The target, a head decoration protein from Vibrionaceae (possibly one domain of it): MASVTSEERNIESGIIFGMICDDAIIASGAGAVEELTVLAYDAANKKYIPCDPTADPSDPASEPSCLVALGGAVDATSEDKYTRVIIQCEVDESRIVLAAGAADDVRVALREKGIILRKAVDDRV

The starting binder, a nanobody: QLQLVESGGGLVQAGGSMRLSCAASYGIGYLTMGWHRQAPGKQRELVAKIEHEETDYADSVKGRFTISRDNTKNTVYLQMNSLKVEDTAVYYCAARFGNLKWSYWGQGTQVTVSS

The predicted pose of the binder on its target:
């Protein structure tokens, strides 16, 4: 904690409340995956892939599951990558990353998982 | 939704070569990718597919066509060699998850092989 300045926390943070994390494998072929990317779970392979809520409903990519944790960015272009994911939080919706679609496309499904997307009106106190 | 855009089609003489490209709007390395073609009056047929490192080809093109991909560019290729007049068709790039249906399709690119 001592190595992180308050300015670095403010720039990178989008988490408002209650971050609970878990371990995850990002599937090879997912490409570079940024922090706060919305992920879907591929249950057949037990790995996460980037979420596209506009995908075919039968495609596992269509159902949001979690977010890549702060500091959890990985490049899974050529191999599986281990990282941390957020399974519960309140987060500024402008900070989430989606392969396609927008925050409104995932809002209800993420809320059901315990991830609340919030609109930031003014981030000064 | 995943967007697929083909390029590289055109007119080529029999015996010639051509490379088709299919650019994807985001990372596709975990999907099965395929090239299909549809000749006039014929049903669309799978020509080649790639899943991870495994490739598979229709008998009519084995030894002449090669499918490959570059995950750093989100692009799939079809190298077509020793082209024959019967290879004339619209070629479509398609994607699917695993063994599910082919859900994502490009617009197609015309390949015409002249004698």
């Amino acid at each position: 904690m001592a190595s992180v300045t308050s300015e670095e926390r403010n720039i990178e943070s989008g988490i408002i409340f209650g971050m609970i994390c878990d371990d995850a494998i990002i599937a090879s072929g997912a490409g570079a995956v940024e922090e706060l990317t919305v992920l879907a779970y591929d249950a057949a392979n037990k790995k996460y892939i980037p979420c596209d809520p506009t995908a075919d409903p039968s495609d596992p990519a269509s159902e949001p599951s979690c977010l890549v944790a702060l500091g959890g960015a990985v490049d899974a272009t050529s191999e599986d990558k281990y990282t941390r994911v957020i399974i519960q939080c309140e987060v500024d919706e402008s900070r989430i990353v989606l392969a396609a679609g927008a925050a409104d496309d995932v809002r209800v499904a993420l809320r059901e998982k315990g991830i609340i997307l919030r609109k930031a009106v003014d981030d000064r106190v | 939704q995943l967007q697929l855009v083909e390029s590289g089609g055109g007119l080529v003489q029999a015996g010639g070569s051509m490379r088709l490209s299919c650019a994807a709007s985001y990372g596709i390395g975990y999907l099965t990718m395929g090239w299909h073609r549809q000749a006039p009056g014929k049903q669309r047929e799978l020509v080649a597919k790639i899943e991870h490192e495994e490739t598979d080809y229709a008998d009519s093109v084995k030894g002449r066509f090669t499918i490959s991909r570059d995950n750093t560019k989100n692009t799939v290729y079809l190298q077509m060699n020793s082209l024959k007049v019967e290879d004339t068709a619209v070629y479509y790039c398609a994607a699917r998850f695993g063994n599910l249906k082919w859900s994502y399709w490009g617009q197609g690119t015309q390949v015409t092989v002249s004698s």

The site consisted mostly of target loops and was rich in aspartate, with D52, D56 and D59 in loops and D42 on a strand. Target I49, on a strand, and P60, in a helix, offered nonpolar surface. The binder met this site with its N-terminus, CDR1 and CDR3. Residues are numbered sequentially along each chain, not by an antibody scheme. All structures and outcomes here were predicted by a model, and none was measured.

The first variant combined I28T in CDR1 with N99D in CDR3. Binder I28 had only grazed target G29, and binder N99 had no lasting contact. Computed binding went up sharply, and both mutations were kept. The new threonine still only grazed target G29 and the aspartate found no steady partner, so the contacts did not explain the gain.

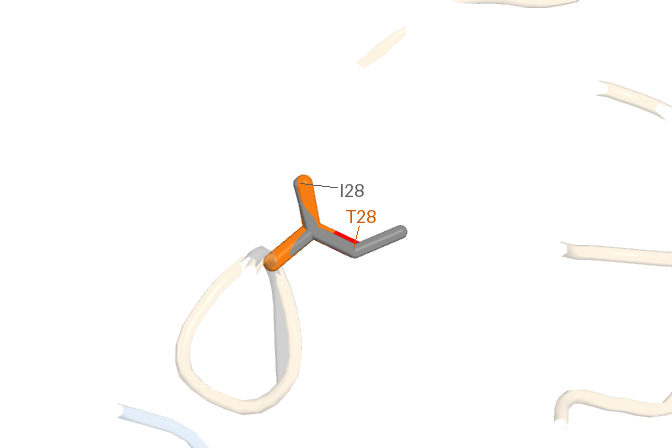
Binder mutation I28T, with no target residue near enough to draw; close-ups show old side chains in gray, new ones in orange and target residues in blue. The close-ups each come from a single predicted structure, whose polar contacts are dashed; a bond that most other predictions lack is treated as absent in the text.

G29S altered a CDR1 glycine whose backbone hydrogen-bonded to the backbone of the target's own G29. Computed binding went far down, and the mutation was dropped. The variant could not be placed reliably on the target. Glycine permits close approach and unusual backbone angles, and serine may have interfered with either.

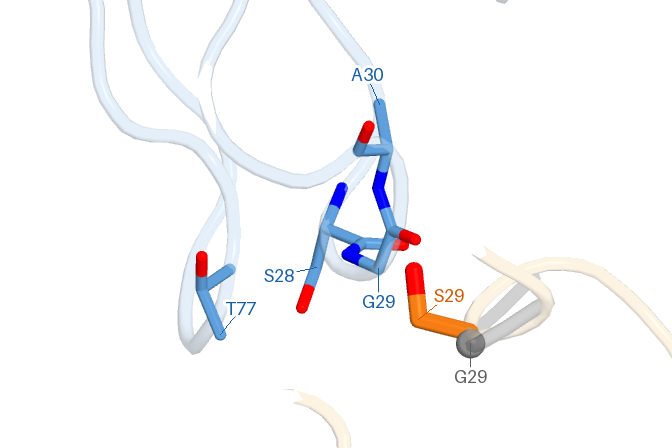
G29S, laid onto the earlier design's pose, near target S28, G29, A30 and T77.

Next came T28S with F97R. Binder T28 had brushed target G29, while F97 in CDR3 had rested against target D42, D59 and P60. This pair sent computed binding down and was set aside. Binder S28 gained a backbone hydrogen bond to target G29, and R97 formed salt bridges with target D42 and D59 while still touching P60. Charge pairing may have been a poor substitute for an aromatic ring, although neither mutation was tested alone.

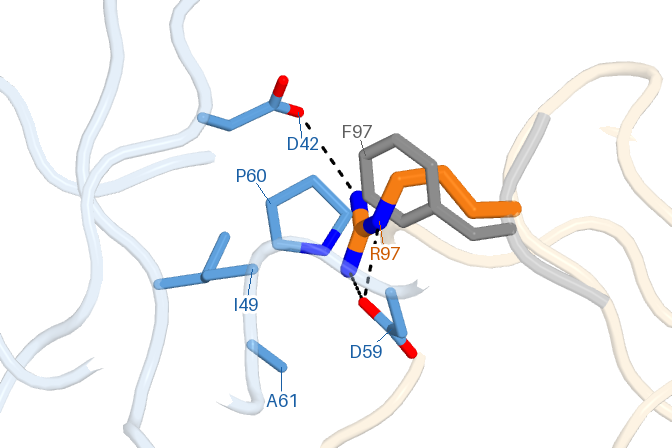
F97R among target D42, I49, D59, P60 and A61.

Y26R replaced a CDR1 tyrosine that hydrogen-bonded to target D52 and lay against both it and target A99. Computed binding fell steeply, so the tyrosine stayed. No dependable pose emerged. Arginine might seem a natural partner for aspartate, but its flexible chain probably could not reproduce the fit of a flat ring with a polar tip.

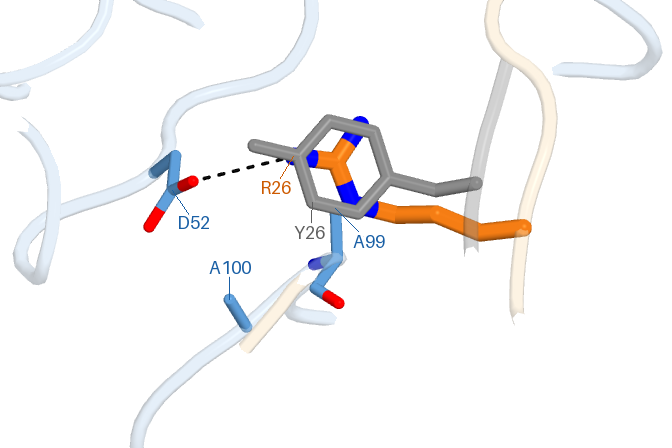
Y26R beside target D52, A99 and A100.

In CDR3, Y104R changed a tyrosine that leaned on target D56 and hydrogen-bonded to that residue's backbone and to target D59. The result was a large drop in computed binding, and Y104 was retained. With no trustworthy complex to inspect, a plausible reading was that the rigid tyrosine served both aspartates in a way that positive charge could not.

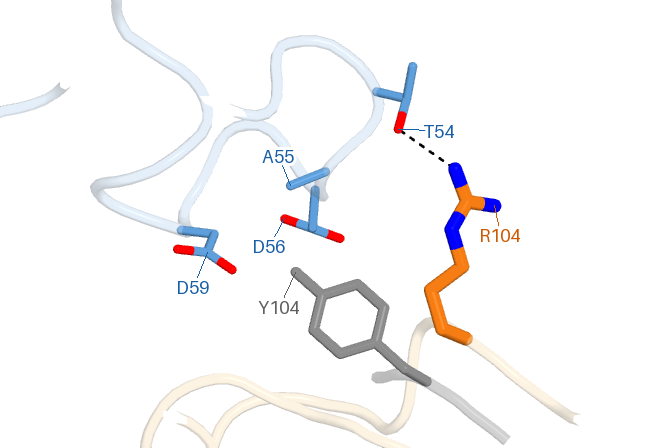
Y104R with target T54, A55, D56 and D59.

F97Y added a hydroxyl to the binder ring that sat against target D42, D59 and P60. Computed binding went up, making this the best design so far. Y97 kept the packing with target D42 and P60 and added a hydrogen bond to D42, a likely source of the gain.

Other contacts shifted too and may have contributed. Binder Y30 left target A30 and gained packing and a hydrogen bond with target D59, and binder N71 settled against target G29. The backbone hydrogen bonds from binder L2 to target D52 and between the two G29 residues were lost.

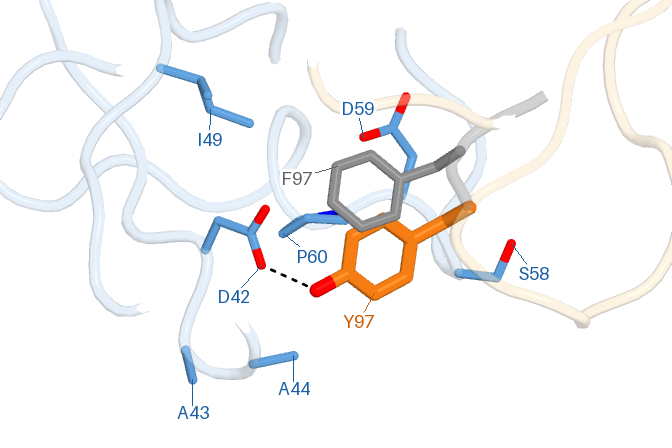
F97Y near target D42, I49, D59 and P60.

Y26L was then paired with the reversal Y97F. Binder Y26 had touched target D52 and A99, and Y97 target D42 and P60, each hydrogen-bonding to its aspartate. Computed binding went down greatly, and both tyrosines were kept. The binder had no clear placement. Neither new side chain could form those hydrogen bonds, but since F97 had been workable earlier, the leucine probably added to the damage.

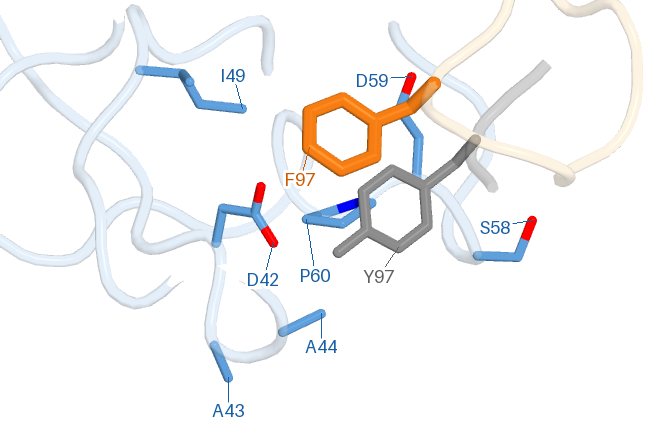
Y97F, from the variant with Y26L, near target D42, D59 and P60.

G27N gave a side chain to a CDR1 glycine in faint contact with target G29. It lowered computed binding by a wide margin and was discarded. Binder N27 only skimmed target G29, A30 and G31, while the binder's framework residues N71 and T72 lost their packing against target G29 and T77, respectively. The added bulk may have nudged this edge of the binder away.

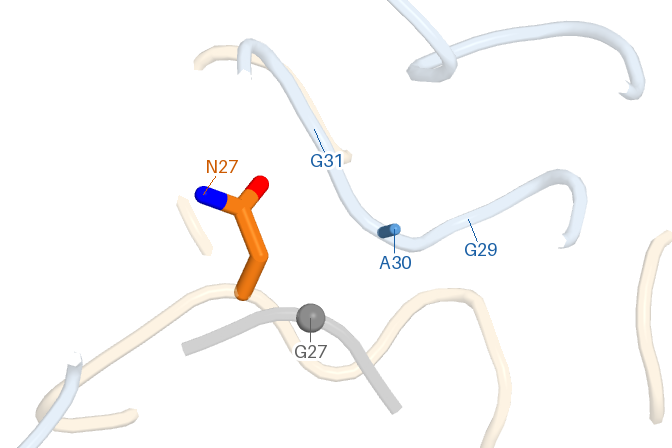
G27N beside target G29, A30 and G31.

Another variant joined G27N to Y97F, changing both the glycine near target G29 and the tyrosine bonded to target D42. Computed binding dropped far below that of the best design so far, which stood. Binder N27 now lay against target A30 and G31, and F97 against target D42 and P60 without the hydrogen bond. The bond between the two G29 backbones returned, as did a starting salt bridge from binder K101 to target D56. However, binder Y30 traded target D59 for A30, and binder N71 lost target G29. The recovered contacts apparently could not offset two individually unfavorable changes.

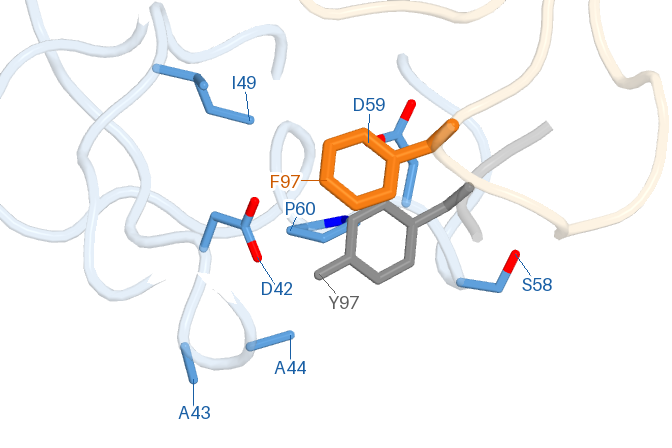
Y97F, from the variant with G27N, near target D42, D59 and P60.

Y30F removed the hydroxyl from a CDR1 tyrosine that contacted target I49 and D59 and hydrogen-bonded to the latter. Down went computed binding, by a large amount, and Y30 stayed. No reliable pose was found. Because the ring was preserved, the loss pointed to the hydroxyl and its bond to target D59.

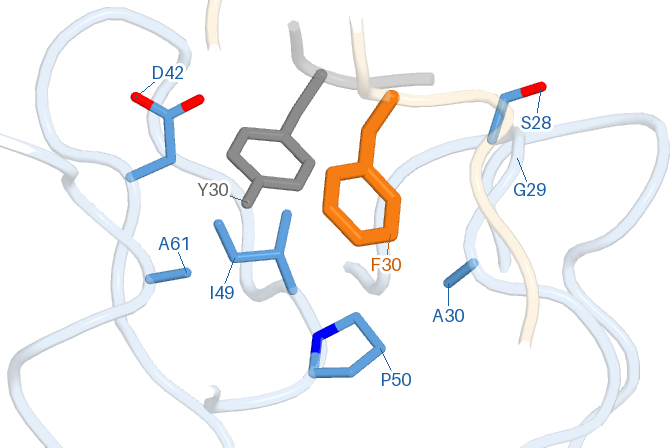
Y30F near target A30, D42, I49 and P50.

Y97L put a branched aliphatic side chain in place of the binder ring at target D42 and P60. Computed binding declined heavily, and leucine was not adopted. The complex was too uncertain to read, but leucine offered neither a flat face nor a hydroxyl, and both probably mattered here.

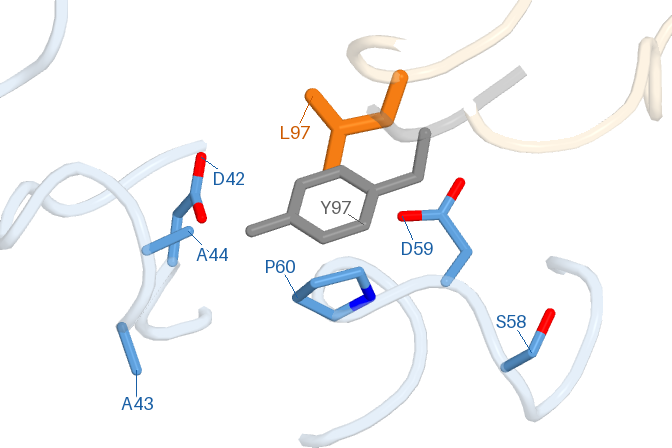
Y97L beside target D42, S58, D59 and P60.

E53D in CDR2 came together with Y97S. Binder E53 had no steady partner, whereas Y97 engaged target D42 and P60. Computed binding again went far down, and neither mutation was kept. The pose was unresolved. Serine retained a hydroxyl but was presumably too short to stand in for tyrosine, though a cost from E53D could not be excluded.

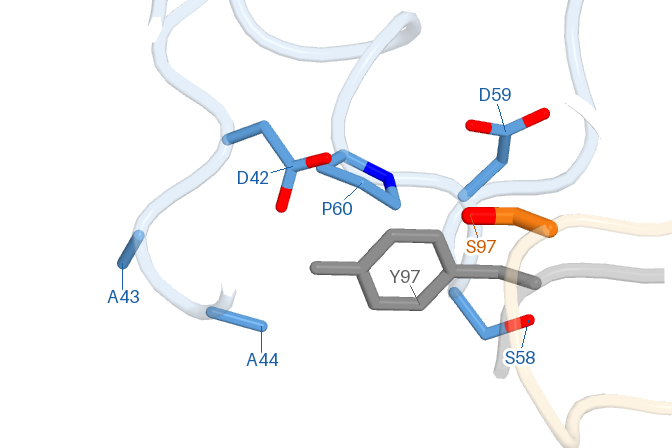
Y97S with target D42, S58, D59 and P60.

Y30R with Y97F altered the binder tyrosines that hydrogen-bonded to target D59 and D42, respectively. A steep fall in computed binding left the best design so far unchanged. No convincing arrangement was predicted. The loss of both tyrosine hydroxyls was a likely cause, and arginine may also have suited target I49 less well than a ring.

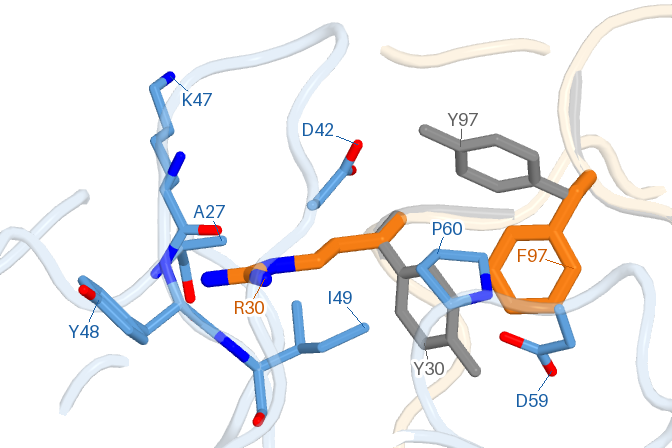
Y30R and Y97F, laid onto the earlier design's pose, near target D42, I49, D59 and P60.

Y97F was also tried with S103D. Binder Y97 had bonded to target D42, and S103 in CDR3 had nestled against target D56. Computed binding went down markedly, and the pair was rejected. The binder's position became uncertain. A carboxylate beside target D56 would be expected to repel it, perhaps compounding the loss of the Y97 hydroxyl.

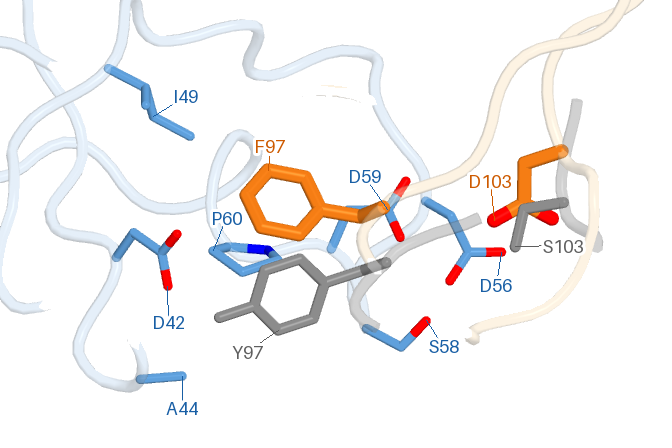
Y97F and S103D with target D42, D56, D59 and P60.

T32P changed a CDR1 residue that made no sustained contact with the target. Computed binding dropped sharply, so threonine remained. The variant lacked a credible pose. Proline restricts the backbone and removes its amide hydrogen, so it may have distorted the segment supporting binder Y30.

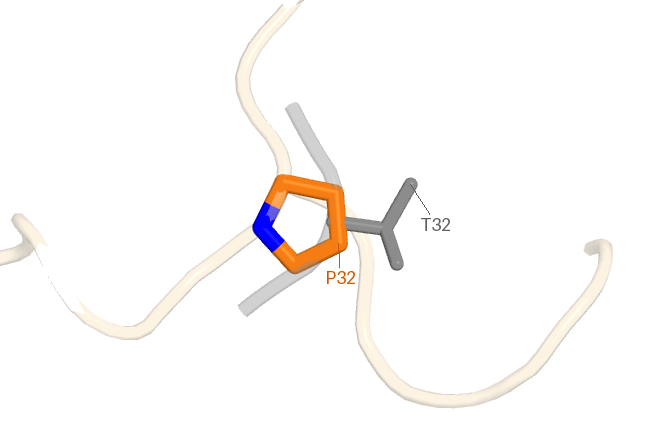
T32P, with no target residue near enough to draw.

H52R in CDR2 was combined with L100R in CDR3. Binder H52 had lightly touched target N45, and binder L100 had grazed target S58. Computed binding went up, and both mutations were carried forward. Binder R52 hydrogen-bonded to target N45, while R100 still only grazed target S58. The new bond, or extra positive charge near an acidic site, may have helped, but the two mutations' shares could not be separated.

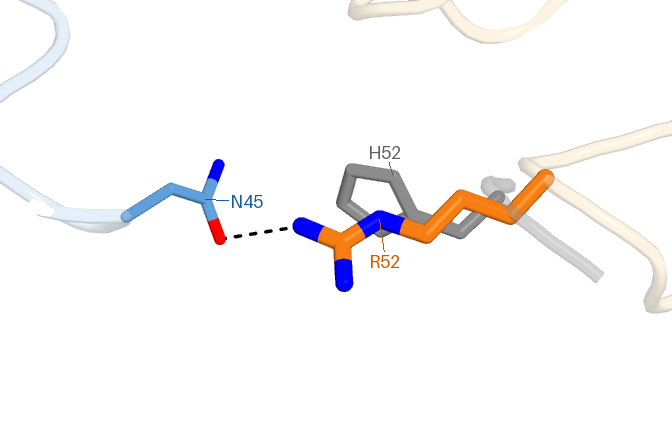
H52R beside target N45.

L31V in CDR1 accompanied Y97T. Binder L31 had marginal contact with target D59, and Y97 still lay against target D42 and P60. Computed binding went down a long way, and both mutations were dropped. No pose could be trusted. Loss of the ring was the likelier cause, in line with the other variants at binder position 97, though valine may have contributed.

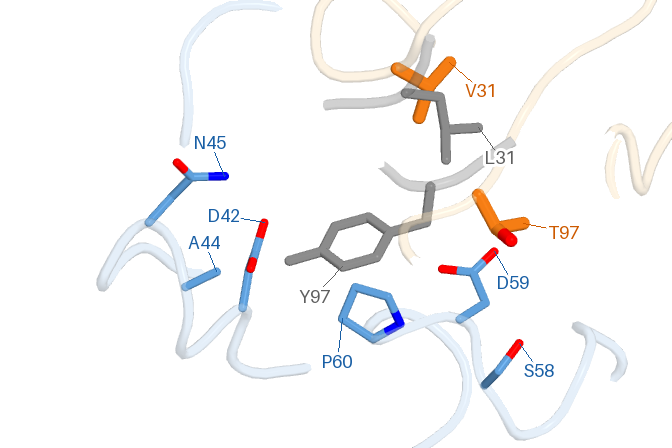
Y97T and L31V near target D42, N45, D59 and P60.

The best design overall carried I28T, H52R, F97Y, N99D and L100R. Its computed binding was far above the start's, and its interface was predicted with confidence.

Its sequence: QLQLVESGGGLVQAGGSMRLSCAASYGTGYLTMGWHRQAPGKQRELVAKIEREETDYADSVKGRFTISRDNTKNTVYLQMNSLKVEDTAVYYCAARYGDRKWSYWGQGTQVTVSS

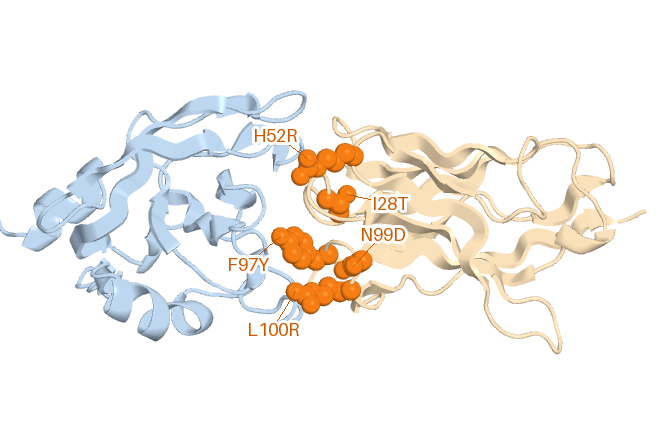
The final complex, with the target in pale blue, the binder in pale orange and side chains that differ from the start as orange spheres.

The predictions favored a binder that met this target's aspartates with tyrosines, each supplying both packing and a hydrogen bond. Binder Y26 engaged target D52 and A99, binder Y30 target D59 and I49, binder Y97 target D42 and P60, and binder Y104 target D56 and D59. Around them, binder Q1 bonded to target T54, the small, neutral binder S103 to target D56, and binder R52 to target N45, while framework N71 and T72 added packing.

The predictions also favored keeping glycine at binder positions 27 and 29, and avoiding proline at 32 and probably an acid at 103. Arginine appeared in an improved variant where it replaced residues in only light contact, but every variant that put it in place of an interface ring lowered computed binding, acidic as the site was.